Residue replacements in a nanobody designed against a phosphopantetheine-binding protein

The target was a phosphopantetheine-binding protein from Kitasatospora purpeofusca, possibly a single domain of it. The site was a largely helical surface, with a hydrophobic patch bordered by acidic side chains.

Target sequence: MTETAATDTATATTAPVAPPWDATFEQLVREAVGQFPDGNELTMDLDFRSAGLDSLAVIELLTLVEETYGVVLPDELLTFETFATPGTLWATISGLTPEGH

Starting nanobody (VHH) sequence: QVQLVESGGGLVQAGGSLRLSCAASGSVSSLRWMGWYRQAPGKQRDFLAVIFSTGMELYADSVKGRFTISRDNAKNTAYLQMNSLKVEDTAVYYCAAEKRSRISEDYWGQGTQVTVSS

In silico complex, binder last:
């Protein structure tokens, strides 16, 4: 058992940092994690497993992300690394979508 | 048009083992994951495990360490090895698979009964 997320809730800062993702992605991830507190920031390095993203939620999130962003993740990206954090998931998705301007 | 046929269910004593098989046929060249769910009488269908074509395996916490999923891509067959079975594992076990192209299509088998006696 590894408790690597024990300090995350104590690190709130004074200035908001805009996330790299849009509000739609934020909502999808918050729903997939389920019990994620509304007051907590969804950070790029949040450990999904420690935050409560279980295996079924990974499958559901994969489908929702693909439907929402109109992508199909290639097999080689279907890895635990892709679903490790919001940052790794978003990097994977944004690498597959045309950049919006 | 994917058909899934489960086999290997039956009656087993608590502490025993069973191996379920799910053979896929039809347009099977693009099955992204195959997996197993179960449903006991009066309960919702429970996720157990899936295995992706790449070999990535996902398990429900309730069965980690007791159940192992595997896949033979040449036979388009998924297997669920169930060890240390408990009476509460009694259920109908369903094979499921996803065919993913532009849209996601889920396919389900008819189910196979597993009964664990004490």
């Amino acid at each position: 058992m590894t408790e690597t997320a024990a300090t995350d809730t104590a690190t709130a800062t004074t200035a908001p940092v805009a996330p790299p993702w849009d509000a739609t992605f934020e909502q999808l991830v918050r729903e997939a994690v389920g019990q994620f507190p509304d007051g907590n920031e969804l950070t790029m390095d949040l450990d999904f497993r420690s935050a409560g993203l279980d295996s079924l939620a990974v499958i559901e999130l994969l489908t929702l992300v693909e439907e929402t962003y109109g992508v199909v993740l290639p097999d080689e990206l279907l890895t635990f690394e892709t679903f490790a954090t919001p940052g790794t998931l978003w990097a994977t998705i944004s690498g597959l979508t045309p950049e919006g301007h | 048009q994917v058909q899934l046929v489960e086999s290997g269910g039956g009656l087993v004593q608590a502490g025993g083992s069973l191996r379920l098989s799910c053979a896929a046929s039809g347009s099977v060249s693009s099955l992204r994951w195959m997996g197993w769910y179960r449903q006991a009488p009066g309960k919702q269908r429970d996720f157990l495990a899936v295995i992706f074509s790449t070999g990535m395996e996902l398990y429900a916490d309730s069965v980690k360490g007791r159940f192992t999923i595997s896949r033979d891509n040449a036979k388009n067959t998924a297997y669920l090895q169930m060890n240390s079975l408990k009476v509460e594992d009694t259920a109908v076990y369903y094979c499921a698979a996803e065919k993913r192209s532009r849209i996601s299509e889920d396919y389900w088998g008819q189910g196979t009964q597993v009964t664990v006696s004490s």

All structures and outcomes reflect how a structure prediction model saw the interface, and none was measured in a laboratory. Residues were numbered sequentially along each chain, not by an antibody scheme. Each step was made on the baseline, the best design at that point, and compared with it.

1. The first step made F52M/T54E/L58F/Y59F in CDR2 of the starting binder. F52 had rested on target L62 and L78, T54 on target D75, and L58 on target S55, V58, I59 and F80, while the Y59 backbone hydrogen-bonded to target S55. The variant ranked far worse, and the model could not place it reliably. Reshaped hydrophobic contacts or a new negative charge near target D75 may have been responsible, but the effects could not be separated.

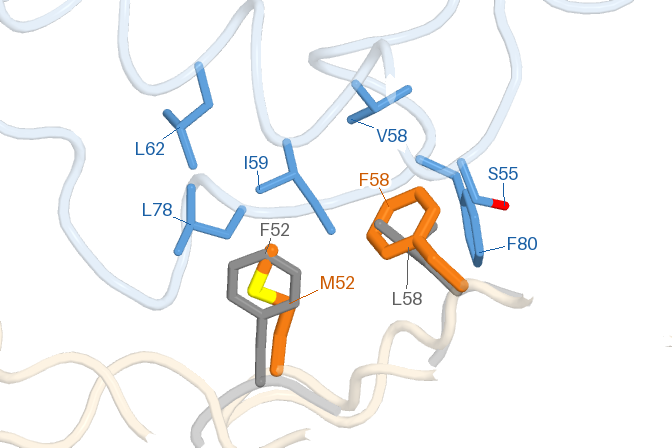
Binder L58F and F52M are shown with target S55, V58, I59, L62, L78 and F80, with old side chains in gray, new ones in orange and target residues in blue. In every panel, a dashed line is a polar contact in that particular model; the description keeps to bonds found in a majority of the models.

2. M56I/E98T replaced a CDR2 methionine that lay against target L78, T79 and F80, and a CDR3 glutamate that grazed target T63. The pair was predicted to weaken binding greatly. No dependable pose emerged. A β-branched isoleucine may fit less well where the flexible methionine lay, although E98T could also have contributed.

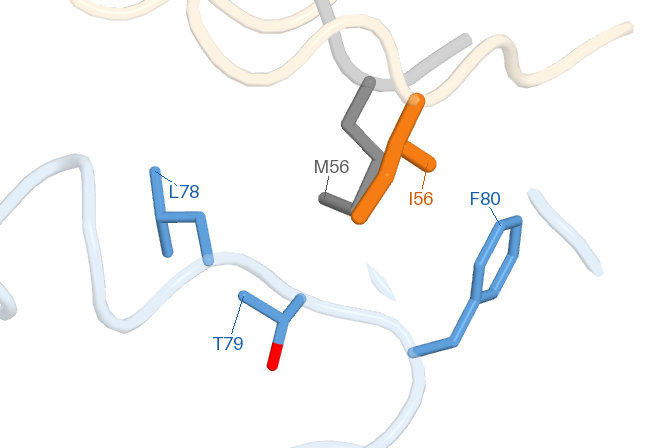
Binder M56I is shown with target L78, T79 and F80.

3. R32N/F52L/S53N/R100K involved all three CDRs. Binder R32 and F52 had both touched target L62 and L78, and S53 had hydrogen-bonded to target D75. Both arginines had formed salt bridges with target E66, and R100 also met target V72 and the V71 backbone. By the model, this variant was much less likely to bind. Its placement was uncertain, perhaps because several contacting side chains were shortened at once.

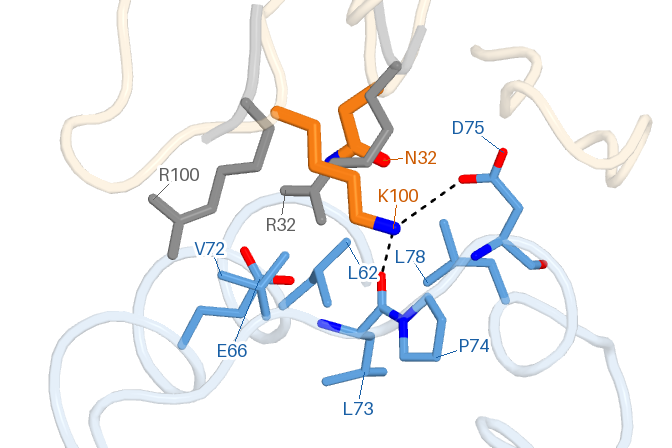
Binder R100K and R32N are shown with target residues including L62, E66, V72, D75 and L78.

4. R100L changed only the CDR3 arginine, which had paired with target E66, lain against V72 and hydrogen-bonded to the V71 backbone. The result was expected to be a weaker binder. Leucine kept the contact with target V72 but lost both polar interactions, suggesting that hydrophobic contact alone did not substitute for arginine at this acidic edge.

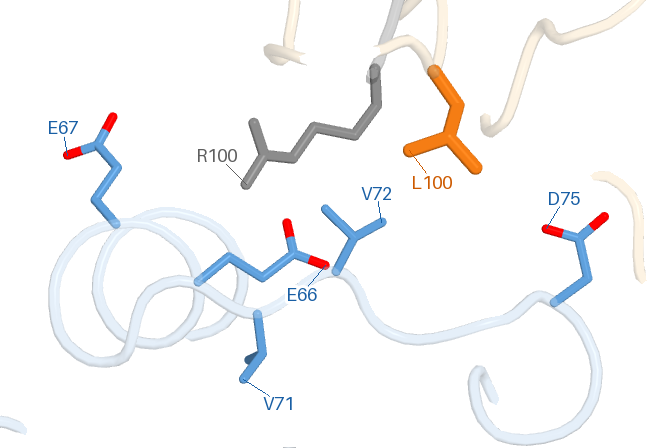
Binder R100L is shown with target E66, E67, V71, V72 and D75.

5. T54R replaced the CDR2 threonine that sat against target D75. It was predicted to strengthen binding and became part of the baseline. The arginine reached target E76 as well as D75, and its length and positive charge probably suited these adjacent carboxylates.

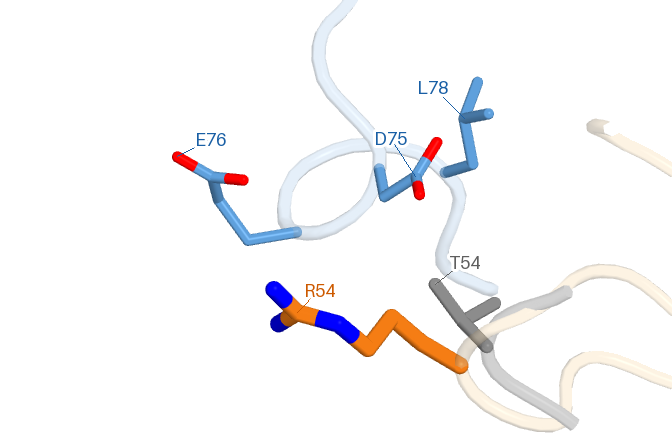
Binder T54R is shown with target D75, E76 and L78.

6. E98Q neutralized a CDR3 glutamate that had no consistent target contact in the new baseline. The variant ranked about the same and was not kept. Glutamine only brushed target T63, so the charge at this position appeared to matter little.

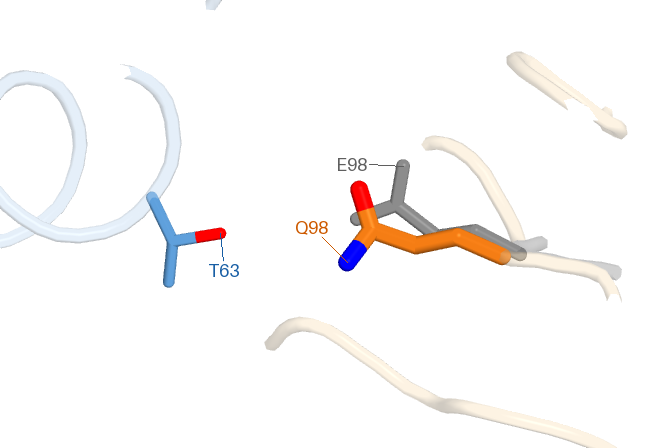
Binder E98Q is shown with target T63.

7. S104G removed the side chain of a CDR3 serine that made no persistent contact with the target. It was predicted to destabilize the complex. Glycine made no regular contact either, but binder R100 moved its salt bridge from target E66 to D75. Greater loop flexibility was a possible cause of the decline, which the contacts alone did not explain.

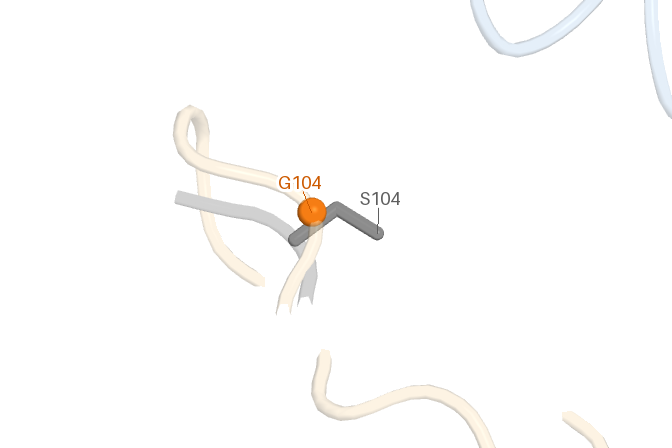
Binder S104G is shown, with no target residue near enough to draw.

8. V50S/R54F/M56V/E57V altered CDR2, where V50 had touched target I59, R54 target D75 and E76, and M56 target L78, T79 and F80, with E57 just reaching target F80. A far weaker binder was expected, and the model found no convincing pose. Less hydrophobic surface at binder positions 50 and 56 and the loss of charge at 54 were all plausible contributors.

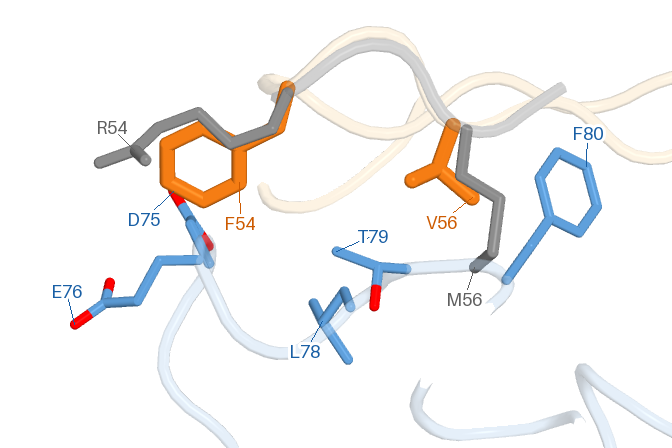
Binder M56V and R54F are shown with target D75, E76, L78, T79 and F80, with the variant laid onto the earlier design's pose.

9. R54P/E105T replaced the arginine lying against target D75 and E76, together with a CDR3 glutamate lacking any regular contact. This design ranked worse. Proline touched target D75 and L78 but not E76, and binder T105 remained unengaged. Removing the positive charge beside the acidic pair seemed the likeliest reason, though neither replacement was tested alone.

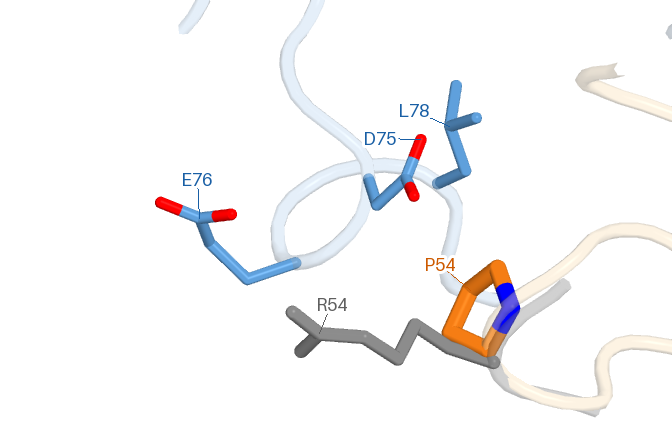
Binder R54P is shown with target D75, E76 and L78.

10. V50Y/S53H enlarged two CDR2 residues, the valine on target I59 and the serine hydrogen-bonded to target D75. The predicted result was a large destabilization of the complex. Both new side chains kept the same partners, but the hydrogen bond disappeared, and target I59 lost its contact with binder framework residue F47 while gaining one with binder F52. The added bulk may have disturbed a close fit.

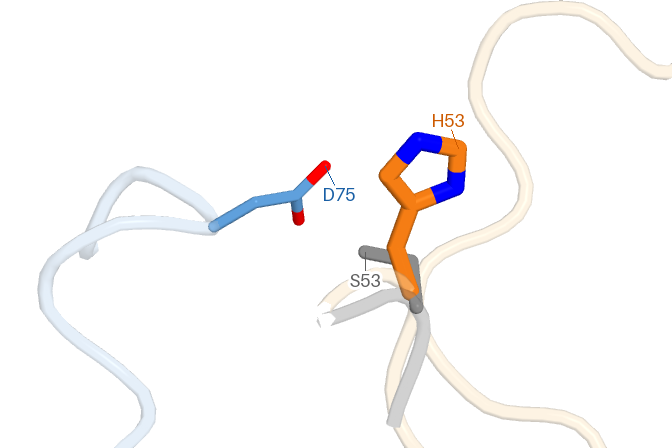
Binder S53H is shown with target D75.

11. S53T added a methyl group to the serine that hydrogen-bonded to target D75. Predicted binding was essentially unchanged, and the baseline stood. Threonine rested against target D75 without the hydrogen bond, suggesting that this bond was dispensable or that the packing made up for it.

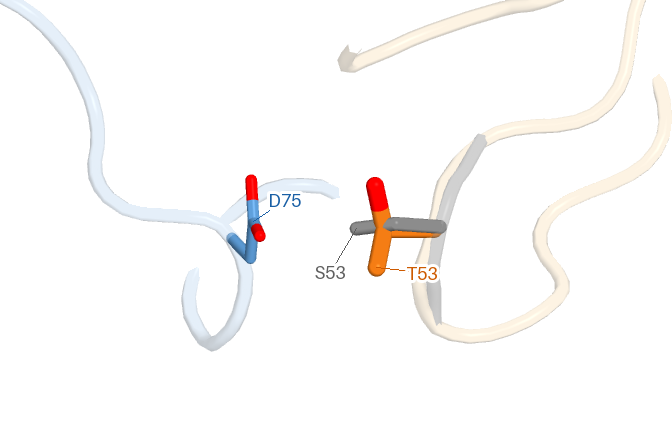
Binder S53T is shown with target D75.

12. F52L/E57F/R100G/S101A spanned CDR2 and CDR3. F52 had covered target L62 and L78, and R100 had paired with target E66 and touched V72. Binder E57 and S101 had only skimmed target F80 and V72, respectively. The model judged binding far less likely and gave no reliable pose. Losing the aromatic ring and the arginine together offered a reasonable explanation, the latter in line with step 4.

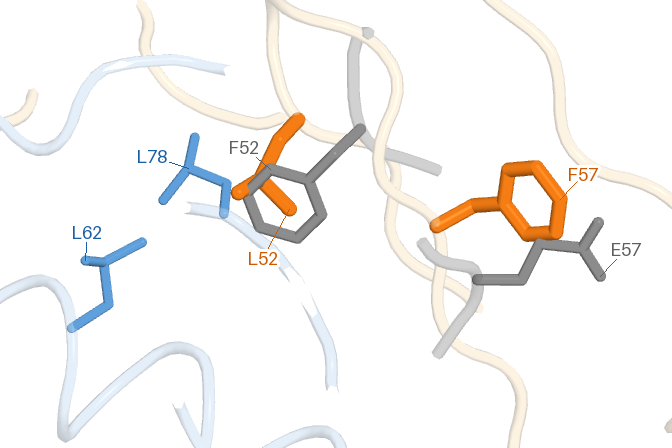
Binder F52L and E57F are shown with target L62 and L78.

13. S53T/E98Q combined two earlier replacements, at the serine bonded to target D75 and at the unengaged CDR3 glutamate. The pair ranked level with the baseline and was not adopted. T53 lay against target D75, and Q98 grazed target T63. Binder R102 gained contacts with target G70 and V72, while binder R100 switched from target E66 to D75. That switch alone was therefore unlikely to explain step 7.

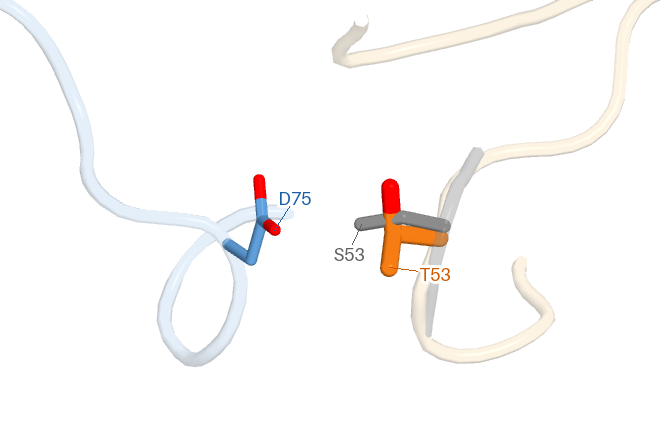
Binder S53T is shown beside target D75.

14. L31I exchanged a CDR1 leucine with no lasting target contact for its isomer. The variant was expected to bind about as well as the baseline, which was retained. Isoleucine likewise stayed off the target, consistent with a minor role for this position.

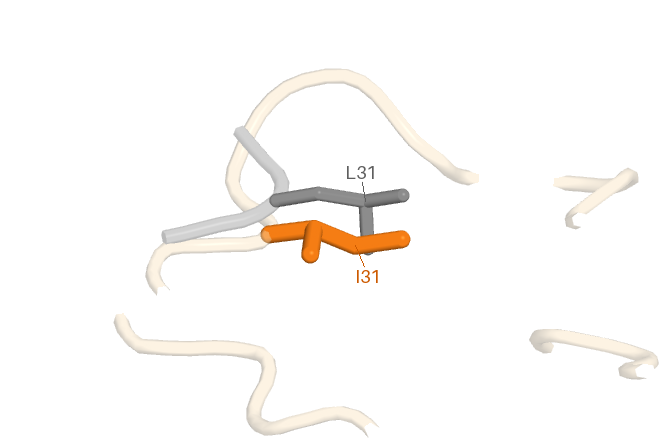
Binder L31I is shown, with no target residue within drawing distance.

15. L31I/S53T/E98Q/S101G joined three previously tried replacements to a new one in CDR3. S53 had hydrogen-bonded to target D75 and S101 had brushed target V72, whereas L31 and E98 had no regular partners. The combination was predicted to stabilize the complex, and all four replacements were carried forward. T53 touched target D75, Q98 now hydrogen-bonded to target T63, G101 lightly met target E66 and V72, and I31 stayed unengaged. Elsewhere, binder W33 regained its starting contact with target I59, binder R102 reached target G70, and binder R100 traded target E66 for D75. Glycine may have let CDR3 settle differently, but S101G was never tested alone and may have depended on its companions.

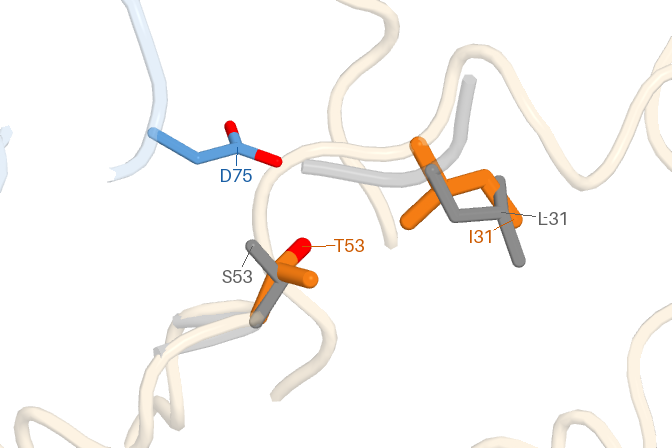
Binder S53T and L31I are shown with target D75.

16. Y59T replaced a CDR2 tyrosine whose backbone hydrogen-bonded to target S55. By the model, binding was about equally likely, and tyrosine was kept. Threonine preserved the bond, presumably because a main-chain interaction did not need the aromatic ring.

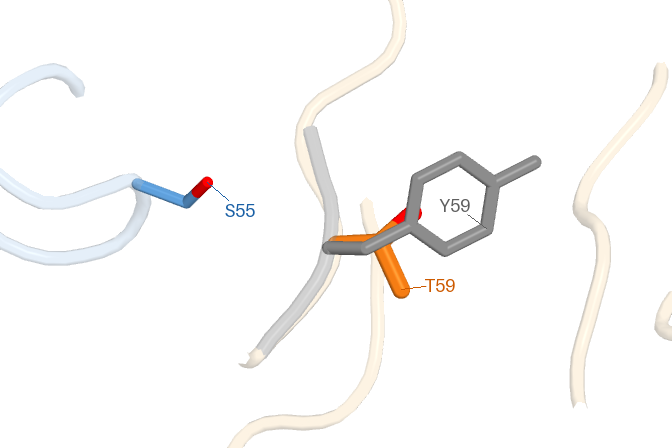
Binder Y59T is shown with target S55.

17. F52M/E57R/Y59H/S104D changed the phenylalanine on target L62 and L78 and the tyrosine bonded to target S55. The other two residues had only marginal contacts, E57 with target F80 and S104 with target T63 and E67. The set was predicted to weaken binding sharply, and its pose was unresolved. Every variant lacking binder F52 had fared similarly, which pointed to the ring, although each carried other replacements too.

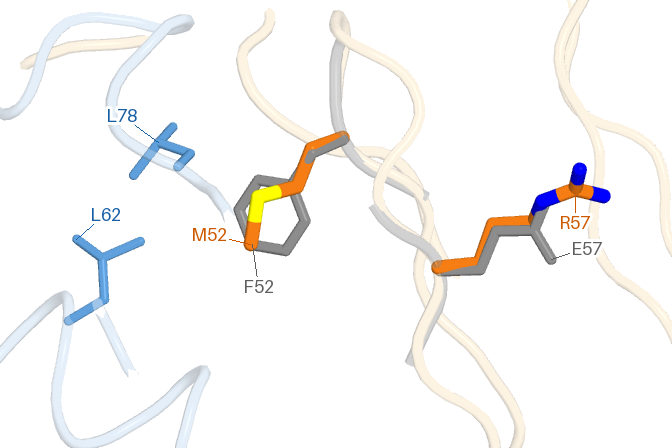
Binder F52M and E57R are shown with target L62 and L78, with the variant laid onto the earlier design's pose.

18. T53N/I103P replaced the CDR2 threonine resting on target D75 and a CDR3 isoleucine that just reached target E67. The variant was expected to be a stronger binder and became the baseline. Asparagine both touched and hydrogen-bonded to target D75, proline still grazed target E67, and binder R102 gained a hydrogen bond to the target G70 backbone. The amide may have suited the carboxylate while proline steadied CDR3, but neither could be credited separately. The result also suggested that asparagine at this position was not itself the problem in step 3.

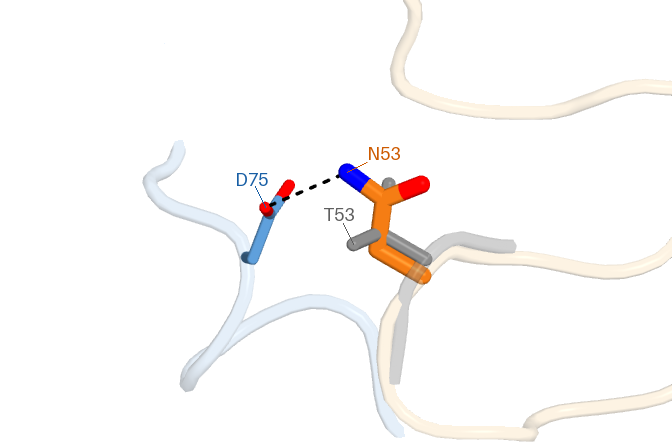
Binder T53N is shown with target D75.

The best design overall was that of step 18, which carried L31I/S53N/T54R/E98Q/S101G/I103P relative to the start. It ranked far better than the starting nanobody, and its interface was predicted with confidence.

Final sequence: QVQLVESGGGLVQAGGSLRLSCAASGSVSSIRWMGWYRQAPGKQRDFLAVIFNRGMELYADSVKGRFTISRDNAKNTAYLQMNSLKVEDTAVYYCAAQKRGRPSEDYWGQGTQVTVSS

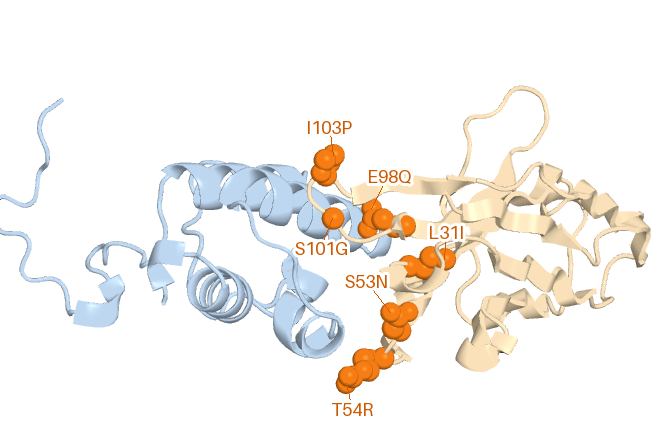
The whole final complex is shown with the target in pale blue, the binder in pale orange and the side chains that differ from the start as orange spheres.

Taken together, the predictions favored a binder that preserved its hydrophobic center. Binder W33, F47, V50 and L58 surrounded target I59, the aromatic F52 covered target L62 and L78, and the flexible M56 lay along target L78, T79 and F80. Every variant that altered V50, F52, M56 or L58 ranked far worse, though always with several replacements present, and W33 and F47 were never varied. Binder position 59 contributed through its backbone and tolerated threonine.

Around that center, the predictions favored positive charges and hydrogen-bond donors facing the acidic rim. In the final model, binder R32, R54 and R100 formed salt bridges with target E66, E76 and D75, respectively, and single replacements supported arginine at 54 and 100. A compact polar residue at binder position 53 suited target D75, and binder R102 lay along the target loop from G70 to V72. CDR3 residues with little direct contact also appeared to matter: glycine at 101 and proline at 103 belonged to favorable combinations, whereas glycine at 104 was unfavorable alone. By the model, the other changes to avoid were resizing the central hydrophobic side chains and removing the arginines that faced the target's carboxylates.